User: The target is a KEOPS complex subunit from a Candidatus Bathyarchaeota archaeon, possibly just one domain of it.

Target: MKAEIKIFYKNENHAEAIAKALQPDNFSTPPKIKVKTINVKNIVVSKVECKKKIESFIETIDDLLRCLQVAENILKKL

The binder is an antibody Fv, numbered sequentially along each chain: VH: EVQLVESGGGLVQPGGSLRLSCAASEFIVSNHEMSWVRQAPGKGLEWVSVIDDDGNIYYADSVKGRFTISRDNSKNTLYLQMNSLRAEDTGVYYCARENQRIIIYWGQGTLVTVSS VL: DIQMTQSPSSLSASVGDRVTITCQASQDIDDELNWYQQKPGKAPKLLIFDAYIRQTGVPSRFSASGSGTDFTFTISSLQPEDIATYYCHQGYSNVQTFGQGTRLEIK

Backbone model:
């Protein structure tokens, strides 16, 4: 199972801040699930790959989206 | 906007040395992966070296032992020290900024000519 | 080192043609393959990263696909401003490599 989240921002500084917030070390990543997040200029790309359990896959995507929401709220206050 | 400006290119004899500089603006060099890419006249691109934000350094085999990548945070500048130069080192040298080994920003290049 | 073999070395096509360039890696590089455009006298420009993701501002006629060892770059309808040399690049290894390039000309 694979998922990709691609987000376009107005400027590179926002994309970079979001990509840093979405690094797998900032949330729980179960074994056998790969998460990779990068920004290229204004584009943030997060990739999630899981070979077996859909429940763990869904939980990882939910955690990723929660981290995104927190990071965006912090950037709004700046 | 992000800008990379190379300098220090020129004519040098085989066996000589040259130091290239890359002045960066709008970002801090030591917070990013910085690299050099070269191109011989009429030829393709050749990746030369990278220094990452943790200070890890990698070289192409063709330059290992002869070239040294470094940076100076006080000047916000990337360097390439080139020793024991050969004719095949002739080309345009681009300074670049990467993220996770994707080359995103390029300078204009500086020409190095190694000739008798 | 990972060798990148690009085909063809040069290509001539008419405005409006579909253009296809291929790149083959000497080992599995997952999706860590990027495509660059270089116009004469200019620095290269990133068009596509991670095998298929277009950079901001790159026209939709540019697309790419592949994973593992075999990668394809396509211009769906060639325009006059697409005259350039195109390079594939792997960022899988700490020692990075480019394909030899494909020079594209308009008939």
């Amino acid at each position: 199972m694979k998922a990709e989240i691609k987000i376009f921002y107005k400027n590179e500084n926002h994309a970079e801040a979001i990509a840093k917030a979405l690094q797998p070390d900032n949330f729980s990543t179960p074994p056998k699930i790969k998460v990779k997040t990068i920004n290229v200029k204004n584009i943030v790309v997060s990739k999630v790959e899981c070979k077996k359990k859909i429940e763990s896959f869904i939980e990882t995507i939910d955690d990723l989206l929660r981290c995104l929401q927190v990071a965006e709220n912090i950037l709004k206050k700046l | 906007e992000v800008q990379l400006v190379e300098s220090g290119g020129g004519l040098v004899q085989p066996g000589g040395s040259l130091r290239l500089s890359c002045a960066a603006s709008e970002f801090i060099v030591s917070n990013h992966e910085m690299s050099w890419v070269r191109q011989a006249p009429g030829k393709g691109l050749e990746w030369v070296s990278v220094i990452d934000d943790d200070g890890n350094i990698y070289y192409a085999d063709s330059v290992k032992g002869r070239f040294t990548i470094s940076r100076d945070n006080s000047k916000n500048t990337l360097y390439l020290q080139m020793n024991s130069l050969r004719a095949e080192d002739t080309g345009v040298y681009y300074c670049a900024r990467e993220n996770q080994r994707i080359i995103i920003y390029w300078g204009q290049g500086t020409l190095v000519t190694v000739s008798s | 080192d990972i060798q990148m073999t690009q085909s063809p070395s040069s290509l001539s096509a008419s405005v409006g043609d579909r253009v296809t360039i291929t790149c083959q890696a000497s080992q599995d590089i997952d999706d860590e393959l990027n495509w660059y455009q270089q116009k004469p006298g200019k620095a290269p420009k990133l068009l596509i990263f991670d095998a298929y993701i277009r950079q901001t501002g790159v026209p939709s006629r540019f697309s790419a696909s592949g994973s593992g060892t075999d990668f394809t770059f396509t211009i769906s309808s060639l325009q006059p401003e697409d005259i350039a040399t195109y390079y594939c690049h792997q960022g899988y290894s700490n020692v990075q490599t480019f394909g030899q390039g494909t020079r594209l000309e308009i008939k």

Where is the site?

Expert: It spans a face of the target's strands, where I38, V40, I43 and V45 lie among charged residues, plus the K41 loop and a helix bearing E12. All structures and outcomes here are computed predictions, with no laboratory measurement behind them.

User: VL E32, in CDR-L1, forms a salt bridge with target K36. Does E32Q improve binding over the parent, the best design so far?

Expert: No, predicted binding is on a par, so the parent stays. Glutamine hydrogen-bonds to K36, which suggests a neutral polar partner is enough.

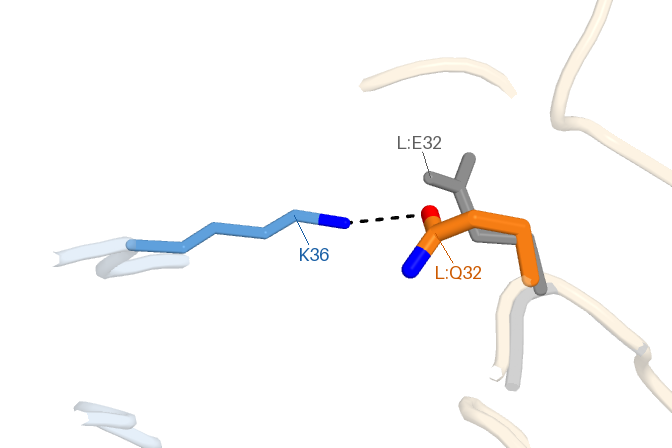
VL E32Q beside target K36, with the old side chain gray, the new one orange and target residues blue. Throughout, dashed lines are the polar contacts of just the one model drawn; some don't hold up in repeat predictions, and the text doesn't count them.

User: VH Q100, in CDR-H3, touches target I38 and hydrogen-bonds to the T37 backbone. How does the Q100I variant bind?

Expert: More weakly than the parent, by prediction. Isoleucine rests against K36 and I38 but cannot supply the hydrogen bond, which may explain the loss.

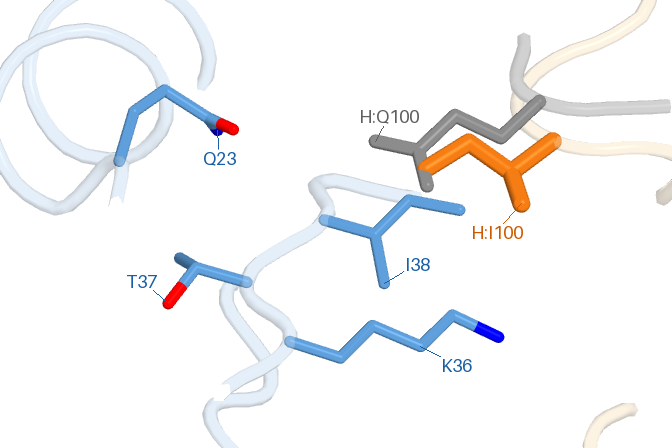
VH Q100I with target K36, T37 and I38.

User: Does VH Q100F with I102R gain or lose affinity? I102, also in CDR-H3, only grazes target I38 and V40.

Expert: It loses a great deal of predicted affinity, and no reliable pose emerges. A bulky ring or a charge beside these hydrophobic residues could be responsible.

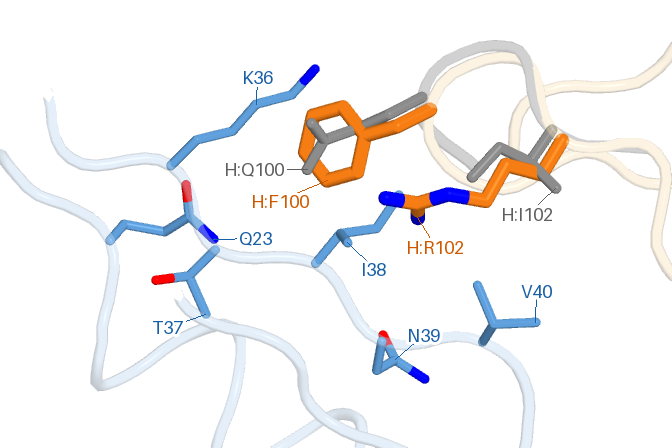
VH Q100F and I102R laid onto the parent's pose, near target T37, I38 and V40.

User: VH R97 in CDR-H3 pairs with target E12, and VL D31 in CDR-L1 with target K47. Would R97H plus D31S hurt?

Expert: Yes, it's predicted to hurt. H97 makes no lasting contact and S31 hardly reaches K47. VH H32 gains a hydrogen bond to target E16, apparently too little to offset two lost salt bridges.

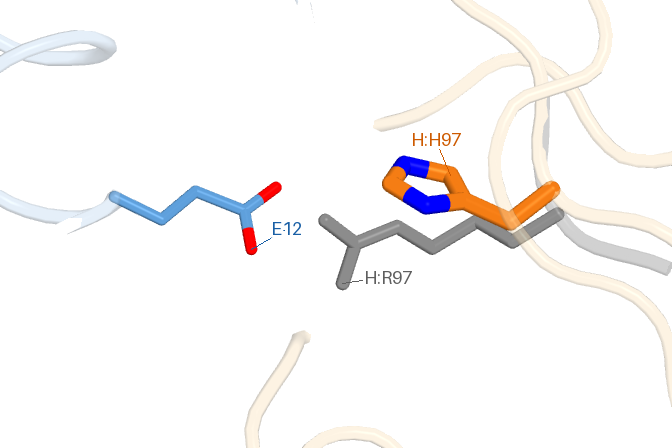
VH R97H with target E12.

User: VL Y52, in CDR-L2, lies against target E4 and hydrogen-bonds to it. Y52H would impair recognition. True?

Expert: Not true; predicted recognition improves, and this variant becomes the parent. Histidine keeps the hydrogen bond, and VL I53 now meets target K6. The smaller ring may let the loop settle better, even though VL D31 ends up near the like-charged E4.

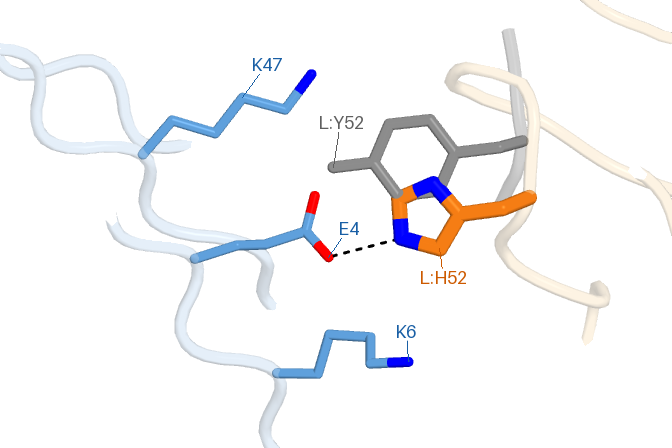
VL Y52H with target E4, K6 and K47.

User: VH N99, in CDR-H3, touches target I38 and hydrogen-bonds to the N39 backbone. Framework residue VL F49 covers target V40, I43 and V45. Does N99D with F49H improve binding?

Expert: No, predicted binding declines sharply, with no dependable pose. Aspartate lacks asparagine's hydrogen-bond donor, and histidine is rather polar for a hydrophobic patch, so either could be to blame.

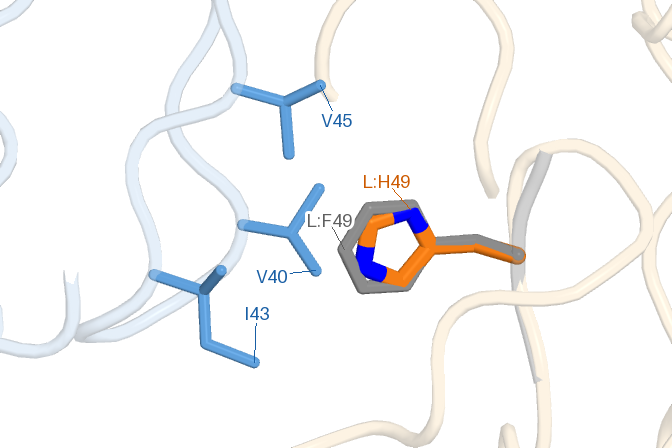
VL F49H laid onto the parent's pose, with target V40, I43 and V45.

User: In CDR-H3, VH I104 sits against target V40 and K41, while Y105 touches K41 and hydrogen-bonds to E12. Describe how I104F with Y105F binds.

Expert: It is predicted to bind far more weakly, and its placement is uncertain. F104 may crowd the site, and F105 lacks the hydroxyl for E12, but their effects cannot be separated.

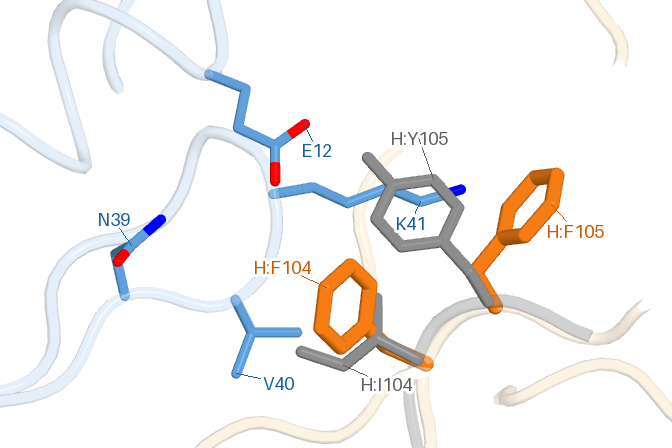
VH I104F and Y105F laid onto the parent's pose, with target E12, V40 and K41.

User: Does VH R97E, at the salt bridge to target E12, gain or lose affinity?

Expert: It loses heavily in the prediction, leaving no trustworthy pose. Attraction to E12 probably turns into repulsion, which fits the milder loss in the variant containing R97H.

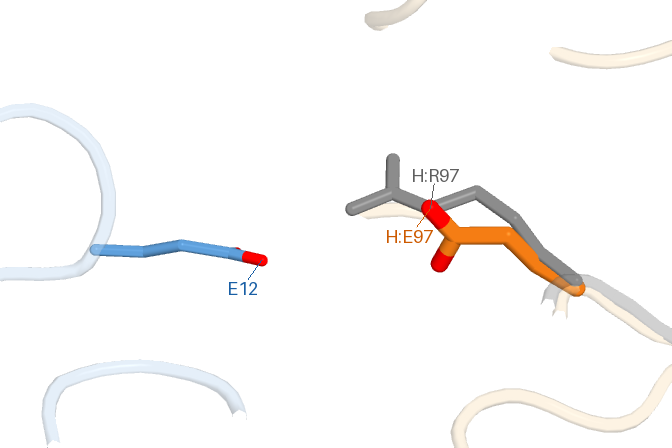
VH R97E laid onto the parent's pose, with target E12.

User: In CDR-L2, VL R54 brushes target I43, and T56 contacts and hydrogen-bonds to target N42. Would R54Y with T56R hurt?

Expert: Yes, it's expected to weaken binding. Y54 stays peripheral, while R56 still touches N42 but hydrogen-bonds to the target's Y9 backbone instead. VL Q55 also loses contact with K41, so the larger side chains may displace the loop.

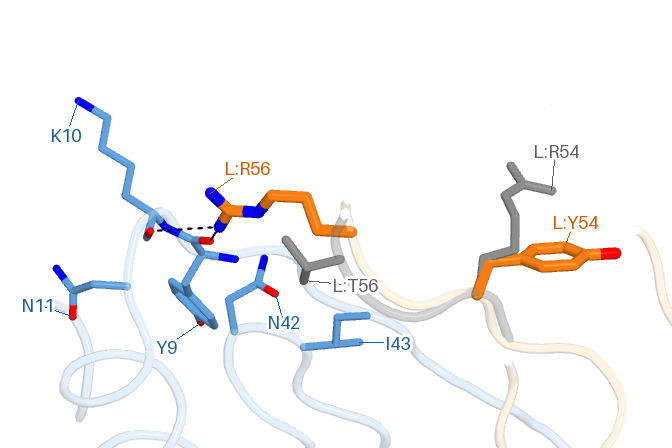
VL T56R and R54Y with target Y9, N42 and I43.

User: VH I104M with VL F49Y changes two residues lying against target V40. That would impair recognition. True?

Expert: True, predicted recognition is badly impaired, and no convincing pose remains. Both substitutions look conservative, but this patch may have little tolerance for a reshaped side chain or an added hydroxyl.

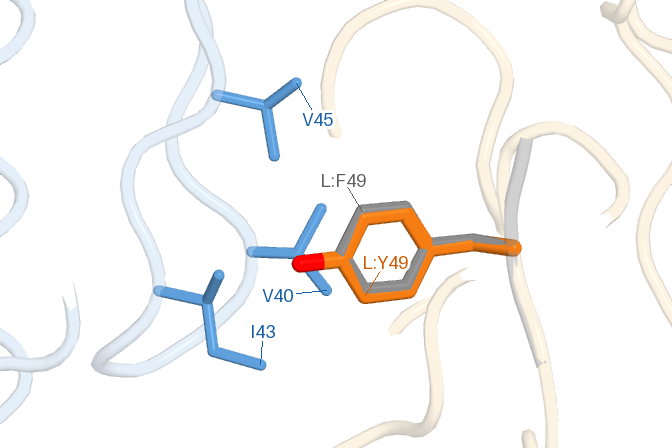
VL F49Y laid onto the parent's pose, with target V40, I43 and V45.

User: VL Q55, in CDR-L2, rests on target K41. Does Q55E improve binding when joined by VL E32Q, at the salt bridge to target K36?

Expert: Yes, predicted binding improves, and both substitutions enter the parent. Q32 hydrogen-bonds to K36, while E55 keeps its K41 contact and adds a salt bridge. Since E32Q alone made little difference in an earlier parent, that bridge is the likelier cause.

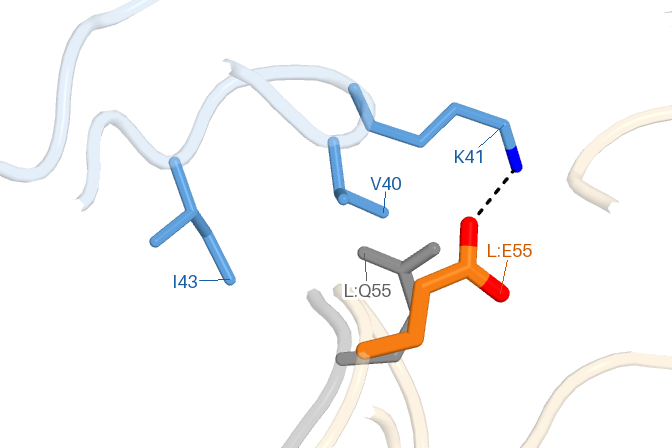
VL Q55E with target V40, K41 and I43.

User: VL H52 hydrogen-bonds to target E4, and VL T56 to target N42. How does H52Y with T56V bind?

Expert: Far more weakly than the parent, according to the prediction. Y52 only skims E4 and K47, and V56 lies against target F8 and I43. Both hydrogen bonds disappear, as does the one from VL Q32 to K36. New contacts elsewhere, including a salt bridge from VL D50 to K36, apparently cannot compensate.

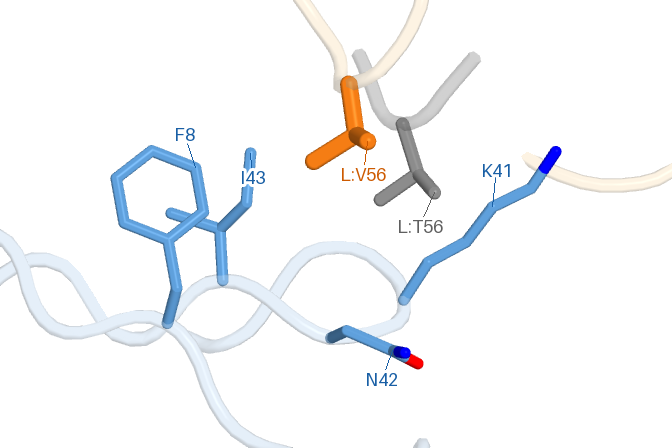
VL T56V with target F8, N42 and I43.

User: VL R54 makes only glancing contact with target I43. Does R54K gain or lose affinity?

Expert: Neither; predicted affinity is about the same, and the parent stays. Lysine keeps the charge and is equally peripheral. VH Q100 loses a contact with target K36, at no evident cost.

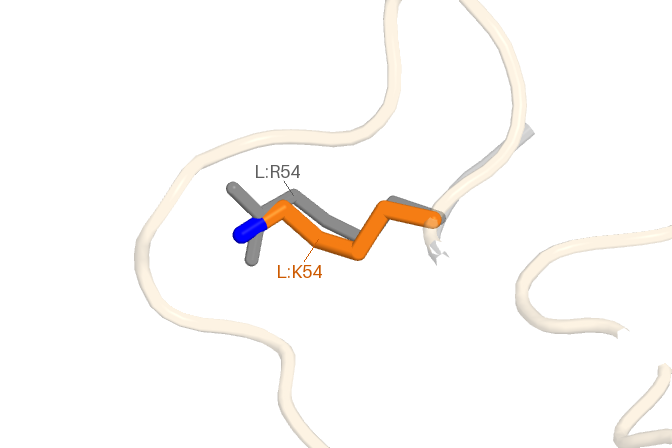
VL R54K, with no target residue close enough to be drawn.

User: VH H32, in CDR-H1, scarcely reaches target E16, and VL E55 pairs with target K41. Would H32R with E55L hurt?

Expert: No, it's predicted to help, and this becomes the parent. R32 forms a salt bridge with E16, L55 lightly touches V40, K41 and I43, and VL I53 gains contact with I43. These gains may outweigh losing the K41 bridge and the hydrogen bond from VH Q100 to T37, though neither substitution is isolated.

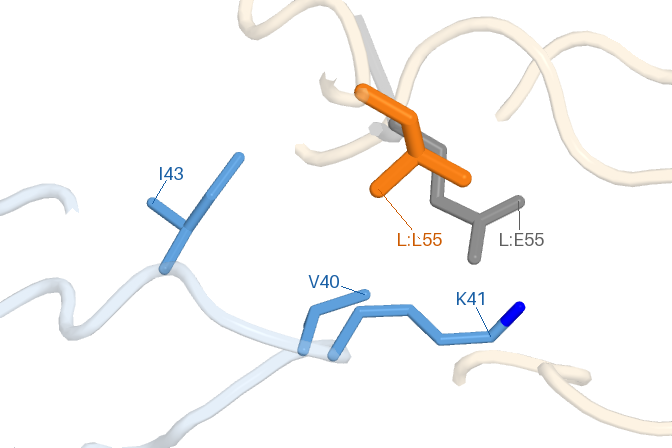
VL E55L with target V40, K41 and I43.

User: VL D50, in CDR-L2, forms a salt bridge with target K47. D50R would impair recognition. True?

Expert: True, predicted recognition is impaired. Arginine lies against target I38 instead, plausibly repelled by K47. VL D30 picks up a bridge to K47, but VH Q100 loses contact with K36.

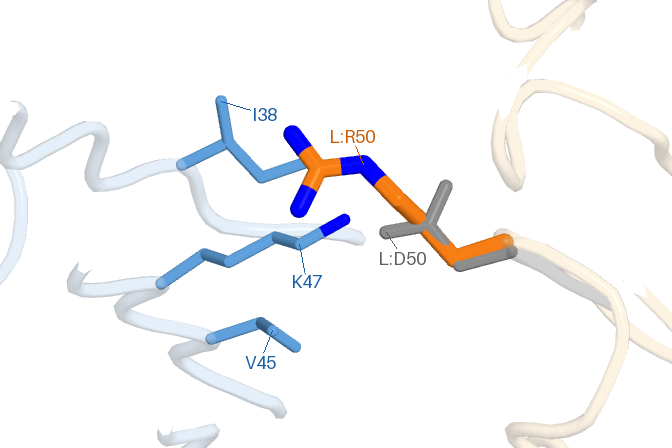
VL D50R with target I38, V45 and K47.

User: Which design is best overall?

Expert: The one carrying VH H32R and VL E32Q, Y52H and Q55L. It is predicted to bind far better than the start, with a confidently modelled interface.

Its sequence: VH: EVQLVESGGGLVQPGGSLRLSCAASEFIVSNREMSWVRQAPGKGLEWVSVIDDDGNIYYADSVKGRFTISRDNSKNTLYLQMNSLRAEDTGVYYCARENQRIIIYWGQGTLVTVSS VL: DIQMTQSPSSLSASVGDRVTITCQASQDIDDQLNWYQQKPGKAPKLLIFDAHIRLTGVPSRFSASGSGTDFTFTISSLQPEDIATYYCHQGYSNVQTFGQGTRLEIK

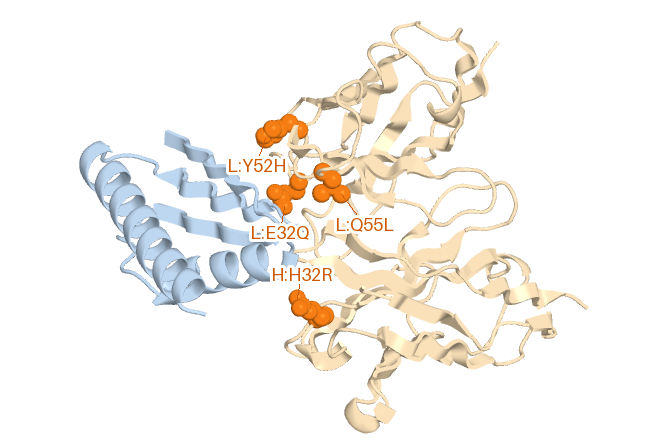
The final complex, with the target pale blue, the binder pale orange and side chains that differ from the start as orange spheres.

User: What does this target want from a binder?

Expert: The predictions favor a hydrophobic center ringed by complementary charges. VL F49, VL I53 and VH I104 cover the patch formed by target V40, I43 and V45. Arginines at VH 97 and 32 meet the helix's E12 and E16, while aspartates at VL 31 and 50 meet K47.

Hydrogen bonds complete the favored interface: VL H52 to target E4, VL T56 to N42, VH N99 to the N39 backbone and VH Y105 to E12. Glutamine is preferred to isoleucine at VH 100. There is more freedom at VL 32 (glutamate or glutamine), VL 54 (arginine or lysine) and VL 55, where glutamate and leucine each appear in an improved variant.

The predictions argue against reversing the charge at VH 97 or VL 50. They also discourage changing VL F49, VH I104 or VL T56, although that evidence comes only from paired substitutions.